# Reading a binder interface on a bacterial acyl-CoA thioesterase

A single lysine stands on a strand of this target, its positive charge set among greasy valines and leucines. A polar turn lies close by, and past that runs a loop made mostly of valine and leucine. A binder has to satisfy all three neighborhoods at once. The target is an acyl-CoA thioesterase from Bacteria, and the binder is a 71-residue helical miniprotein. Nothing described here was made or tested in a laboratory: the structures and the binding outcomes alike are computed predictions.

Target sequence: MGFSREYFPAVEGDPPPLSTECERRVRFEEVDGLSMVWHGRYPSYLEDGRIRFGDVFGLTYHSFRENRTVAPVVQMHLDYKVPLRFDETMKIRTTLHWTDSAKLNFSYMIYNAKGAVAASGYTVQLLTEVDGTVLLVVPEWLQQFRNRWRTGEFVL

Starting design: MKSYEIKYNRLQGLSKEQLKRQVEELLEFFEENGFKKGFFSKEELKAVIEVLKEKLPDDPELIERVKKFLQ

The two are predicted to dock like this:
């Protein structure tokens, strides 16, 4: 249901969110003695999702490096709903939501092997220069991405 | 000087609507979440103020909000 538990509510006039999916198998070193994934592992699953998203939409480590832009995570929220267990393959849906400011607002849905939502959450990234100073406005290279998004280039 | 000029030129490339929205939203995020002064460079803040005076002279309240971050 898209109406309840929306981390970034839809705003009329904004372009639709962009999503990608990837899969990750739970590894032995990620589980505790009860064969359940330790809660501290989940940020790496979110990172896997962002990496896949970047690969699909051209927002990669290399793109950021070439444009001397850094995008540190400044907020993270996770809701743990159903445990992930050893040797399961999870599906990670990563969604970038429109915001007018120089931020990256991502939400995540992690599904277990049975298709149930195991966890959900969000991250917010600021945009900084290499020296760590925060950009008040969107840099031009990302504004070009946002222009393509707003004009519907990514609608499939 | 190069840094200021680069930031100024980047800001000039935004429409007045884009500039207003981007500045207002980010400052609101900082204010709502308790982020402190010192995250922005003085050169960027000064460039933003100058461009706001040029593109949005009718919004002195926004200019004053940005100036608070120079302190």
């Amino acid at each position: 249901m898209g109406f309840s538990r929306e981390y970034f509510p839809a705003v009329e006039g904004d372009p639709p969110p962009l999503s990608t999916e990837c899969e990750r198998r739970v590894r032995f070193e990620e589980v505790d003695g009860l064969s359940m994934v330790w809660h501290g592992r989940y940020p790496s699953y979110l990172e896997d999702g962002r990496i896949r998203f970047g690969d699909v939409f051209g927002l990669t480590y290399h793109s950021f490096r070439e444009n001397r832009t850094v995008a540190p995570v400044v907020q993270m929220h996770l809701d743990y709903k159903v445990p992930l267990r050893f040797d399961e393959t999870m599906k990670i849906r990563t969604t970038l939501h429109w915001t007018d400011s120089a931020k990256l607002n991502f939400s995540y849905m992690i599904y277990n092997a049975k298709g149930a939502v195991a966890a959900s959450g969000y991250t917010v990234q600021l945009l900084t220069e290499v020296d760590g100073t925060v950009l008040l406005v969107v840099p031009e290279w990302l504004q070009q991405f946002r222009n393509r998004w707003r004009t519907g280039e990514f609608v499939l | 000087m190069k840094s200021y000029e680069i930031k100024y030129n980047r800001l000039q490339g935004l429409s007045k609507e884009q500039l207003k929205r981007q500045v207002e939203e980010l400052l609101e995020f900082f204010e709502e979440n308790g982020f402190k002064k010192g995250f922005f460079s003085k050169e960027e803040l000064k460039a933003v103020i100058e461009v706001l005076k040029e593109k949005l002279p009718d919004d002195p309240e926004l200019i004053e909000r940005v100036k608070k971050f120079l302190q």

The lysine is K103, with V74, Q75, V124 and L126 around it. The turn is T99, D100 and S101, and the greasy loop runs from T133 to P139. In the starting design, binder helix 2 covers the lysine and the turn, while helix 1, helix 3 and the loop between helices 2 and 3 line the greasy stretch. Each variant below is compared with the parent, meaning the best design up to that point.

1. The first variant combined R10K, E25F and F40G. On helix 1, R10 only grazed the target's L135, V137, V138 and P139. On helix 2, E25 hydrogen-bonded to T99 and to the backbone of D100 and S101. In the loop before helix 3, F40 packed against V134 and L136. As a result of the three replacements, predicted affinity toward the target was lost by a wide margin, and the parent stayed. The model gave no reliable placement for the new side chains. Phenylalanine cannot form the side-chain hydrogen bonds glutamate made at the polar turn, which may have contributed, but the three effects cannot be separated.

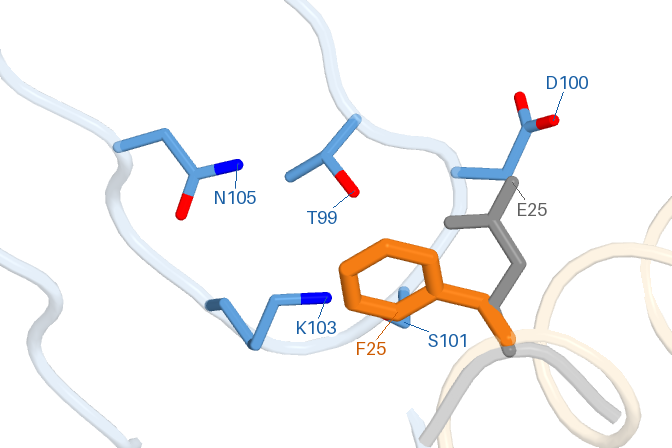
E25F laid onto the earlier design's pose, with the old side chain in gray, the new one in orange and the target's T99, D100, S101, K103 and N105 in blue. Here and below, any dashes link polar atoms that lie close in one sampled model; the text goes by what most predictions agree on, which may be fewer bonds.

2. Next came L11I alone. L11 sits on helix 1, where it packed against the target's V137. Provided L11I was present, the binder's hold on the target was predicted to tighten, so I11 joined the parent. I11 packed against the same valine, while Q22 gave up its packing on S101. The contacts do not explain the gain; a subtly better fit of the branched side chain is possible.

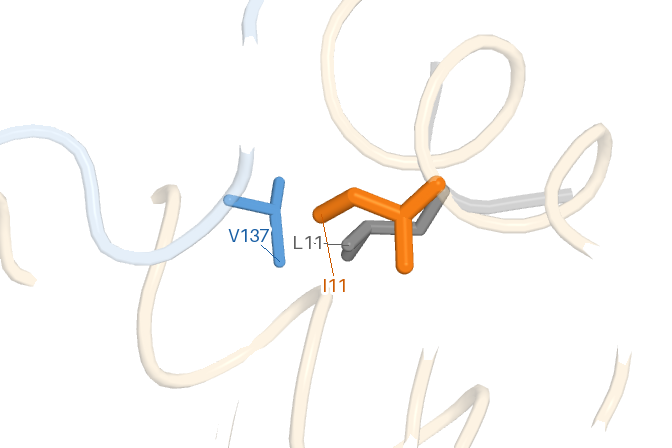
L11I beside the target's V137.

3. This variant carried L14Q, L19A and F30M. L14, in the loop after helix 1, packed on the target's V137, and L19, on helix 2, brushed the same residue. F30, also on helix 2, packed on L126 and V134. Compared with the parent, the trio produced much looser predicted binding and was dropped. No dependable pose emerged, so new contacts cannot be read. All three replacements reduce or interrupt greasy surface facing greasy residues, a plausible shared cause.

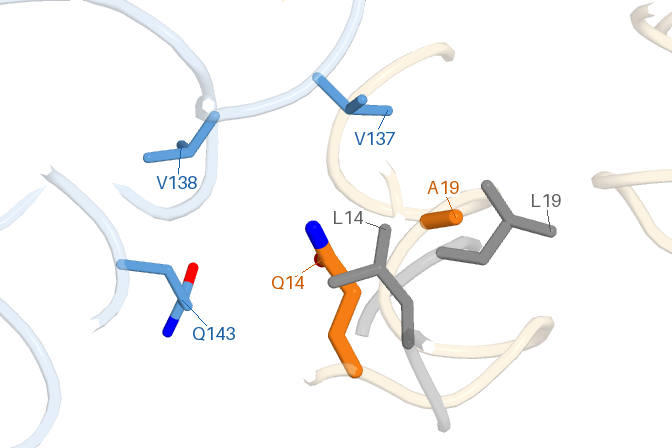
L14Q and L19A near the target's V137, V138 and Q143.

4. Here F30M was paired with F40Y. As before, F30 packed on the target's L126 and V134, and F40 on V134 and L136. On this binder, the pair was predicted to bind the target more loosely than the parent, which was kept. M30 held on to L126 but lost V134, while Y40 kept both of its partners. Elsewhere, V23 lost its packing on L136 and E25 its packing on D100. The flexible methionine may fill the space less well than a phenylalanine ring, though F40Y could share the blame.

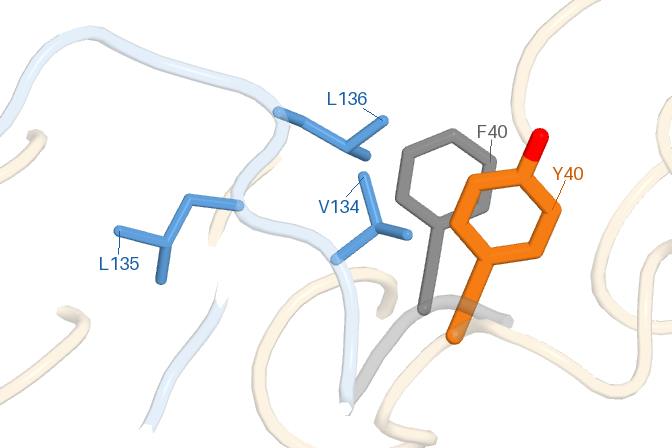
F40Y with the target's V134, L135 and L136.

5. Two helix 2 positions changed together, Q22R and F30K. Q22 hydrogen-bonded to the target's Q143 and to the backbone of V138, and F30 packed on L126 and V134. As a result of Q22R and F30K, affinity toward the target was predicted to be lost, and neither was kept. R22 reached the backbone of D100 and L136 instead, K30 found no lasting partner, and I11 let go of V137. A charged lysine is a poor match for L126 and V134, which probably hurt, but R22's share is unknown.

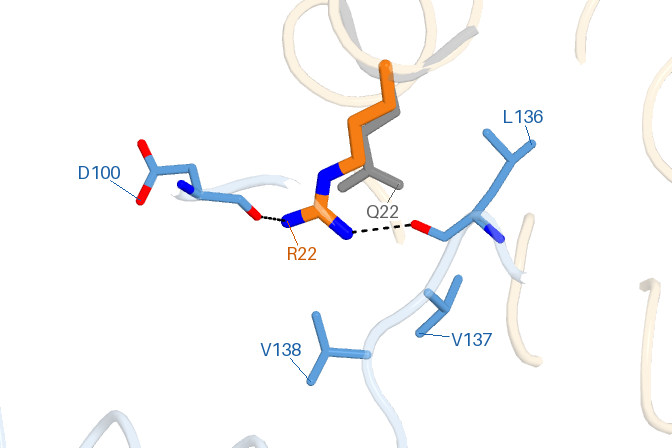
Q22R, with the old binder laid onto the new pose, near the target's D100, L136, V137 and V138.

6. This variant joined F35S to F40Y, both in the loop between helices 2 and 3. F35 packed on the target's V74, and F40 on V134 and L136. Provided both replacements were present, the binder's hold on the target was predicted to loosen, so the parent remained. S35 made no steady contact, while Y40 again packed on V134 and L136. Serine is too small and polar to replace phenylalanine's greasy contact, a possible cause that the pairing leaves unproven.

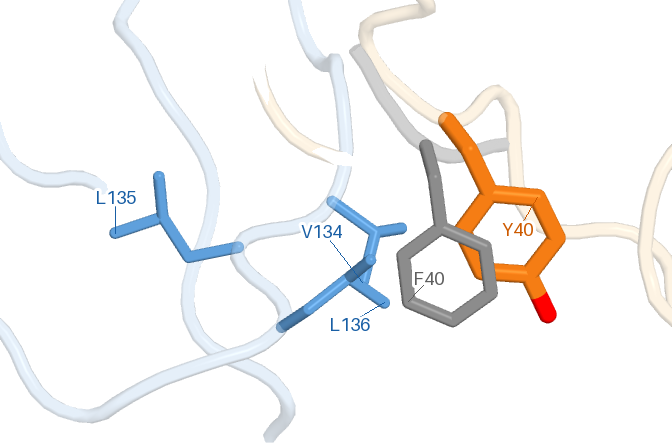
F40Y with the target's V134, L135 and L136.

7. On helix 2, V23Y was combined with F29N. V23 packed on the target's L136, and F29 lay across V74, Q75, K103, V124 and L126. Compared with the parent, the pair produced equivalent predicted binding, and the parent was retained. Y23 kept L136 and added a hydrogen bond to its backbone, while N29 swapped all its packing for one hydrogen bond to K103. New polar contacts, including a salt bridge from R10 to E140, may have offset the lost greasy surface.

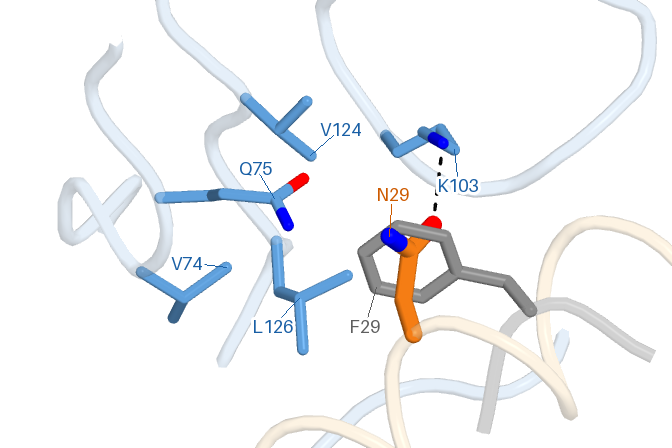
F29N with the target's V74, Q75, K103, V124 and L126.

8. S3R was tried by itself. S3, on helix 1, had no steady contact with the target. On this binder, S3R was predicted to bind the target just as the parent did, so it was not carried forward. R3 formed a salt bridge with the target's E129, as opposite charges would allow, while E25 lost a hydrogen bond to S101. That loss may have balanced the gain.

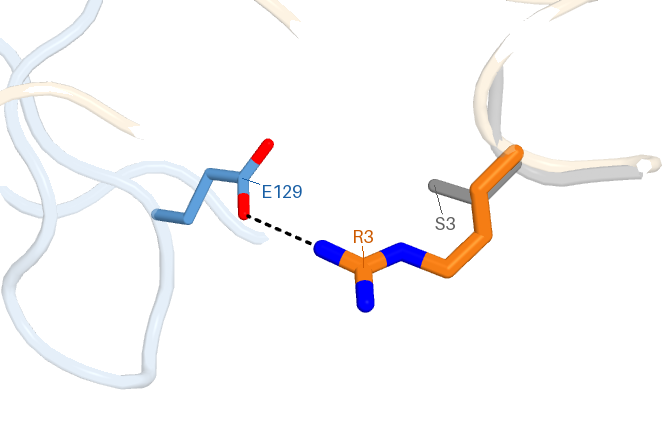
S3R near the target's E129.

9. This variant held R10E and F29W. R10, on helix 1, packed on the target's P139, and F29, on helix 2, covered V74, Q75, K103, V124 and L126. As a result of R10E and F29W, affinity toward the target was predicted to be gained, and both entered the parent. E10 hydrogen-bonded to the backbone of E140. W29 kept every partner except V74, even as E25 lost its hydrogen bonds to the backbone of D100 and S101. Tryptophan's larger aromatic surface may suit this patch, but the pair leaves the credit shared.

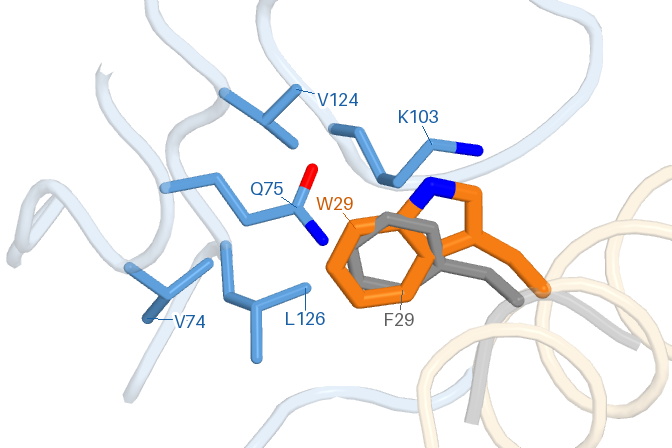
F29W with the target's V74, Q75, K103, V124 and L126.

10. Three replacements arrived together: I6E on helix 1, L14Y in the loop after it, and G38I in the loop before helix 3. I6 and G38 had no steady contact, while L14 packed on the target's V137. Provided all three were present, the binder's hold on the target was predicted to tighten, and all were carried forward. Y14 hydrogen-bonded to the backbone of V138 and packed on Q143, I38 packed on V134, and E6 still touched nothing steadily. Tyrosine offers both a ring and a hydroxyl where the target is part greasy, part polar, which may have helped.

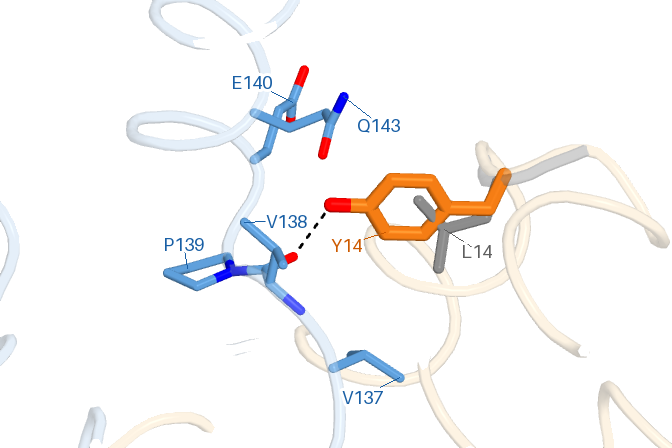
L14Y with the target's V137, V138, P139, E140 and Q143.

11. S3R returned on the new parent, now with L45V. S3 still lacked a steady contact, and L45, on helix 3, only skimmed the target's L136. Compared with the parent, the pair produced tighter predicted binding, and both replacements were kept. R3 formed a salt bridge with E129 while sitting near the like-charged R68, and E6 now paired with R68. V45 skimmed L136 as before. The two salt bridges may account for the gain, though L45V was not tested apart.

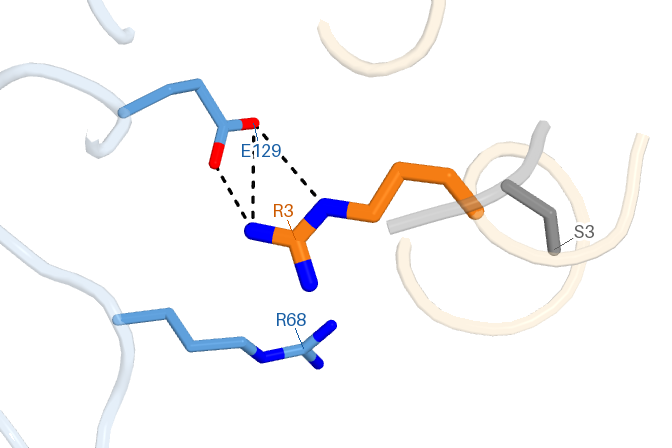
S3R near the target's R68 and E129.

12. S41T was paired with V66L. S41, in the loop before helix 3, hydrogen-bonded to the target's E129, packed on it, and shared a backbone-to-backbone hydrogen bond with V134. V66, on helix 4, packed on L136. On this binder, the pair was predicted to bind the target more loosely, so the parent stood. T41 shifted its side-chain hydrogen bond to T133, and L66 still packed on L136. The E6 salt bridge with R68 was lost too, which may have mattered, but neither replacement can be singled out here.

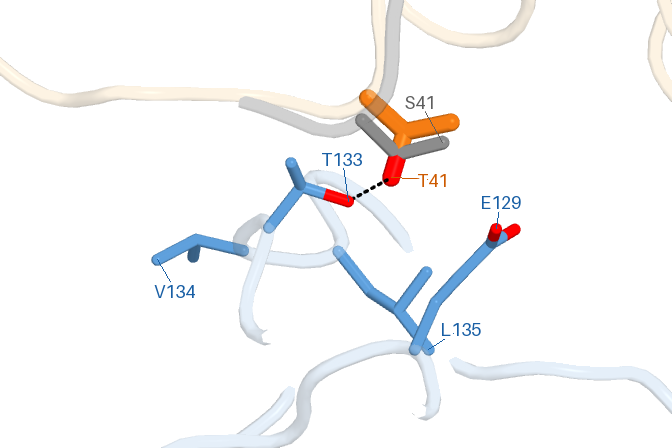
S41T with the target's E129, T133, V134 and L135.

13. This variant combined K7H and I11A on helix 1 with E44V on helix 3. K7 grazed the target's E129, L135 and P139, and I11 packed on V137. E44 packed on L135 and L136 and hydrogen-bonded to the backbone of L136 and V137. As a result of the three, predicted affinity toward the target was lost heavily, and none was kept. H7 hydrogen-bonded to E129, but A11 only brushed V137 and V44 only brushed V134. Valine cannot make E44's side-chain hydrogen bonds, and alanine offers less surface than isoleucine; either may have contributed.

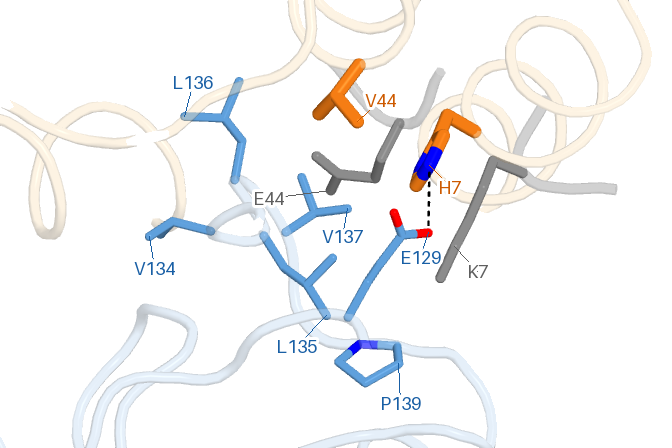
E44V and K7H with the target's E129, V134, L135, L136, V137 and P139.

14. I11A was then tried alone, replacing the isoleucine that packed on the target's V137. Provided I11A was present, the binder's hold on the target was predicted to loosen greatly, and I11 stayed. A11 merely grazed V138 and E140. Y4 gained contacts with E129, T133 and L135, but E6 lost R68 and Q18 lost Q143. The likeliest reason is alanine's small size, which leaves V137 without its greasy partner.

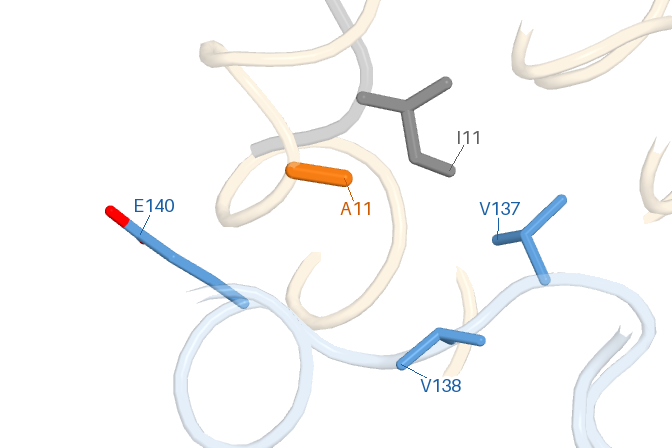
I11A with the target's V137, V138 and E140.

15. Two positions in the loop between helices 2 and 3 changed, F35Y and S41T. In this parent F35 had no steady contact, while S41 held the target's E129 and V134 as described above. Compared with the parent, the pair produced looser predicted binding and was set aside. Y35 lightly touched V74 and Q75. T41 packed on E129 and T133 but lost its hydrogen bonds to E129 and V134, a plausible cause of the decline.

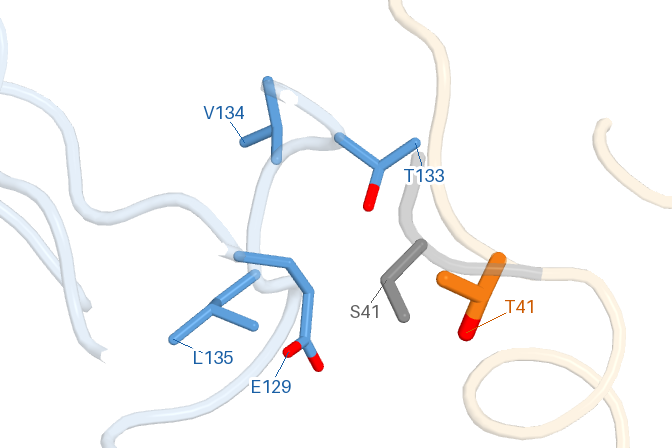
S41T with the target's E129, T133, V134 and L135.

16. F40S was joined with E44V. F40 packed on the target's V134 and L136, while E44 packed on L135 and L136 and hydrogen-bonded to the backbone of L136 and V137. On this binder, the pair was predicted to bind the target more loosely, leaving the parent in place. S40 only grazed T133, and V44 packed on T133. R3 and K7 gained salt bridges with D131 and E129, yet these evidently did not compensate. Losing a large aromatic and a hydrogen-bonding side chain together may explain why.

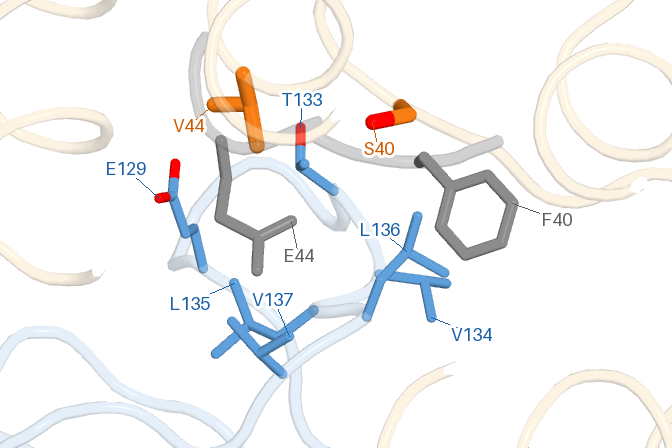
E44V and F40S with the target's E129, T133, V134, L135, L136 and V137.

17. I38K stood alone. I38, in the loop before helix 3, packed on the target's V134. As a result of I38K, affinity toward the target was predicted to be lost by a large margin, and I38 was retained. K38 found no steady partner, although F35 regained V74 and K7 regained a salt bridge with E129. A charged lysine cannot replace isoleucine's greasy contact with valine, the probable reason.

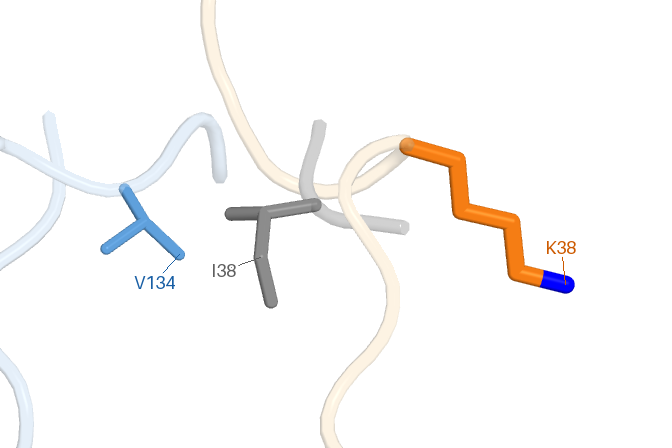
I38K near the target's V134.

18. S41T was now tested without company, at the serine that bonded to the target's E129 and V134. Provided S41T was present, the binder's hold on the target was predicted to loosen greatly, so S41 stayed. T41 packed on T133 alone, losing its contacts with E129 and V134. Threonine keeps serine's hydroxyl and adds a methyl group, so the extra bulk is the likely culprit.

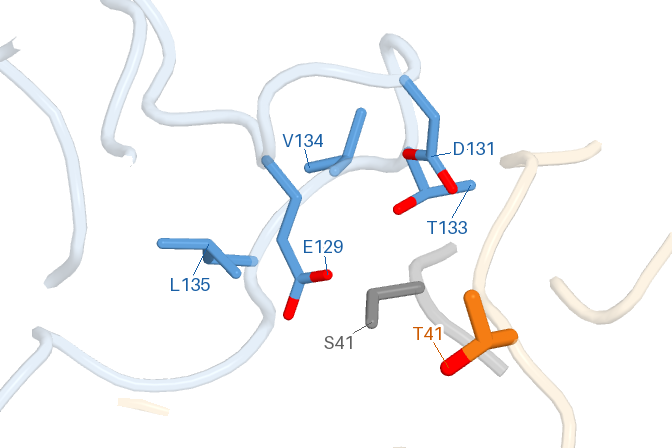
S41T with the target's E129, D131, T133, V134 and L135.

19. W29F restored the original phenylalanine on helix 2, where W29 packed on the target's Q75, K103 and V124. Compared with the parent, W29F produced looser predicted binding, and W29 was kept. F29 actually packed on more residues, adding V74 and L126, so its own contacts do not explain the result. The loss of E6's salt bridge with R68 and of hydrogen bonds from Y14 and Q18 may be part of it.

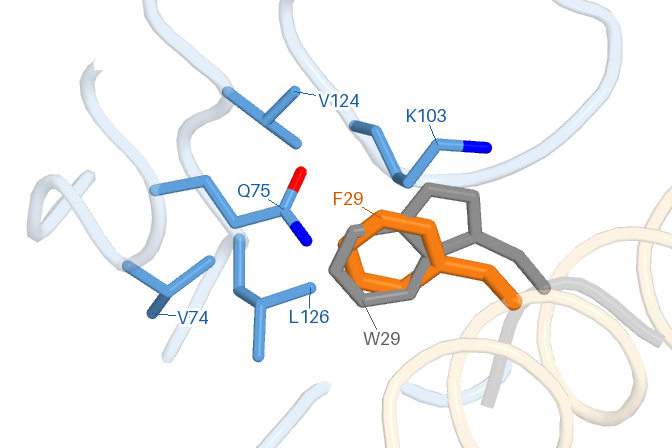
W29F with the target's V74, Q75, K103, V124 and L126.

The best design overall is therefore the parent that emerged from variant 11. It carries S3R, I6E, R10E, L11I, L14Y, F29W, G38I and L45V, and its predicted improvement over the starting design is large.

Final design: MKRYEEKYNEIQGYSKEQLKRQVEELLEWFEENGFKKIFFSKEEVKAVIEVLKEKLPDDPELIERVKKFLQ

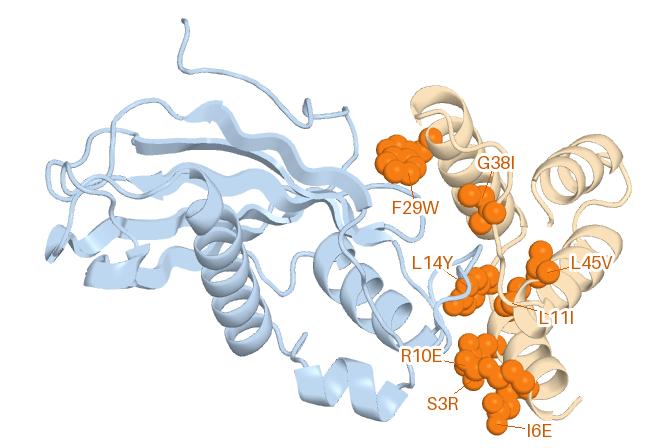
The whole final complex, with the target in pale blue, the binder in pale orange and the side chains that differ from the start as orange spheres.

What does this target want from a binder? The predictions most clearly favor four positions tested alone. Position 11 needs a branched, greasy side chain against V137: isoleucine was favored over leucine, and alanine was costly. Position 38 needs a greasy residue against V134, not lysine. Position 41 wants serine, small enough to reach E129 and V134; threonine should be avoided. Position 29 favors tryptophan over phenylalanine beside K103, although asparagine, paired with V23Y, held even in an earlier parent.

Other lessons are more tentative because replacements came together. Phenylalanine looks worth keeping at positions 30 and 40, facing L126, V134 and L136, since every variant that changed either one fared worse. Glutamate at 44 and at 25 appears useful for hydrogen bonds, to the backbone of the greasy loop and to the polar turn respectively. Q22 does similar work at V138 and Q143. Tyrosine at 14 appeared in a favored set, glutamine in a disfavored one.

Charge at the edge depends on its surroundings. R3 opposite E129 was neutral alone, but was part of a gain once E6 was present to pair with R68. The predictions therefore favor greasy side chains against the valine and leucine loop, hydrogen-bonding ones at the polar turn and exposed backbone, and opposite charges at the rim. They argue against lysine on the greasy stretch, and against trimming or enlarging a side chain that already fits.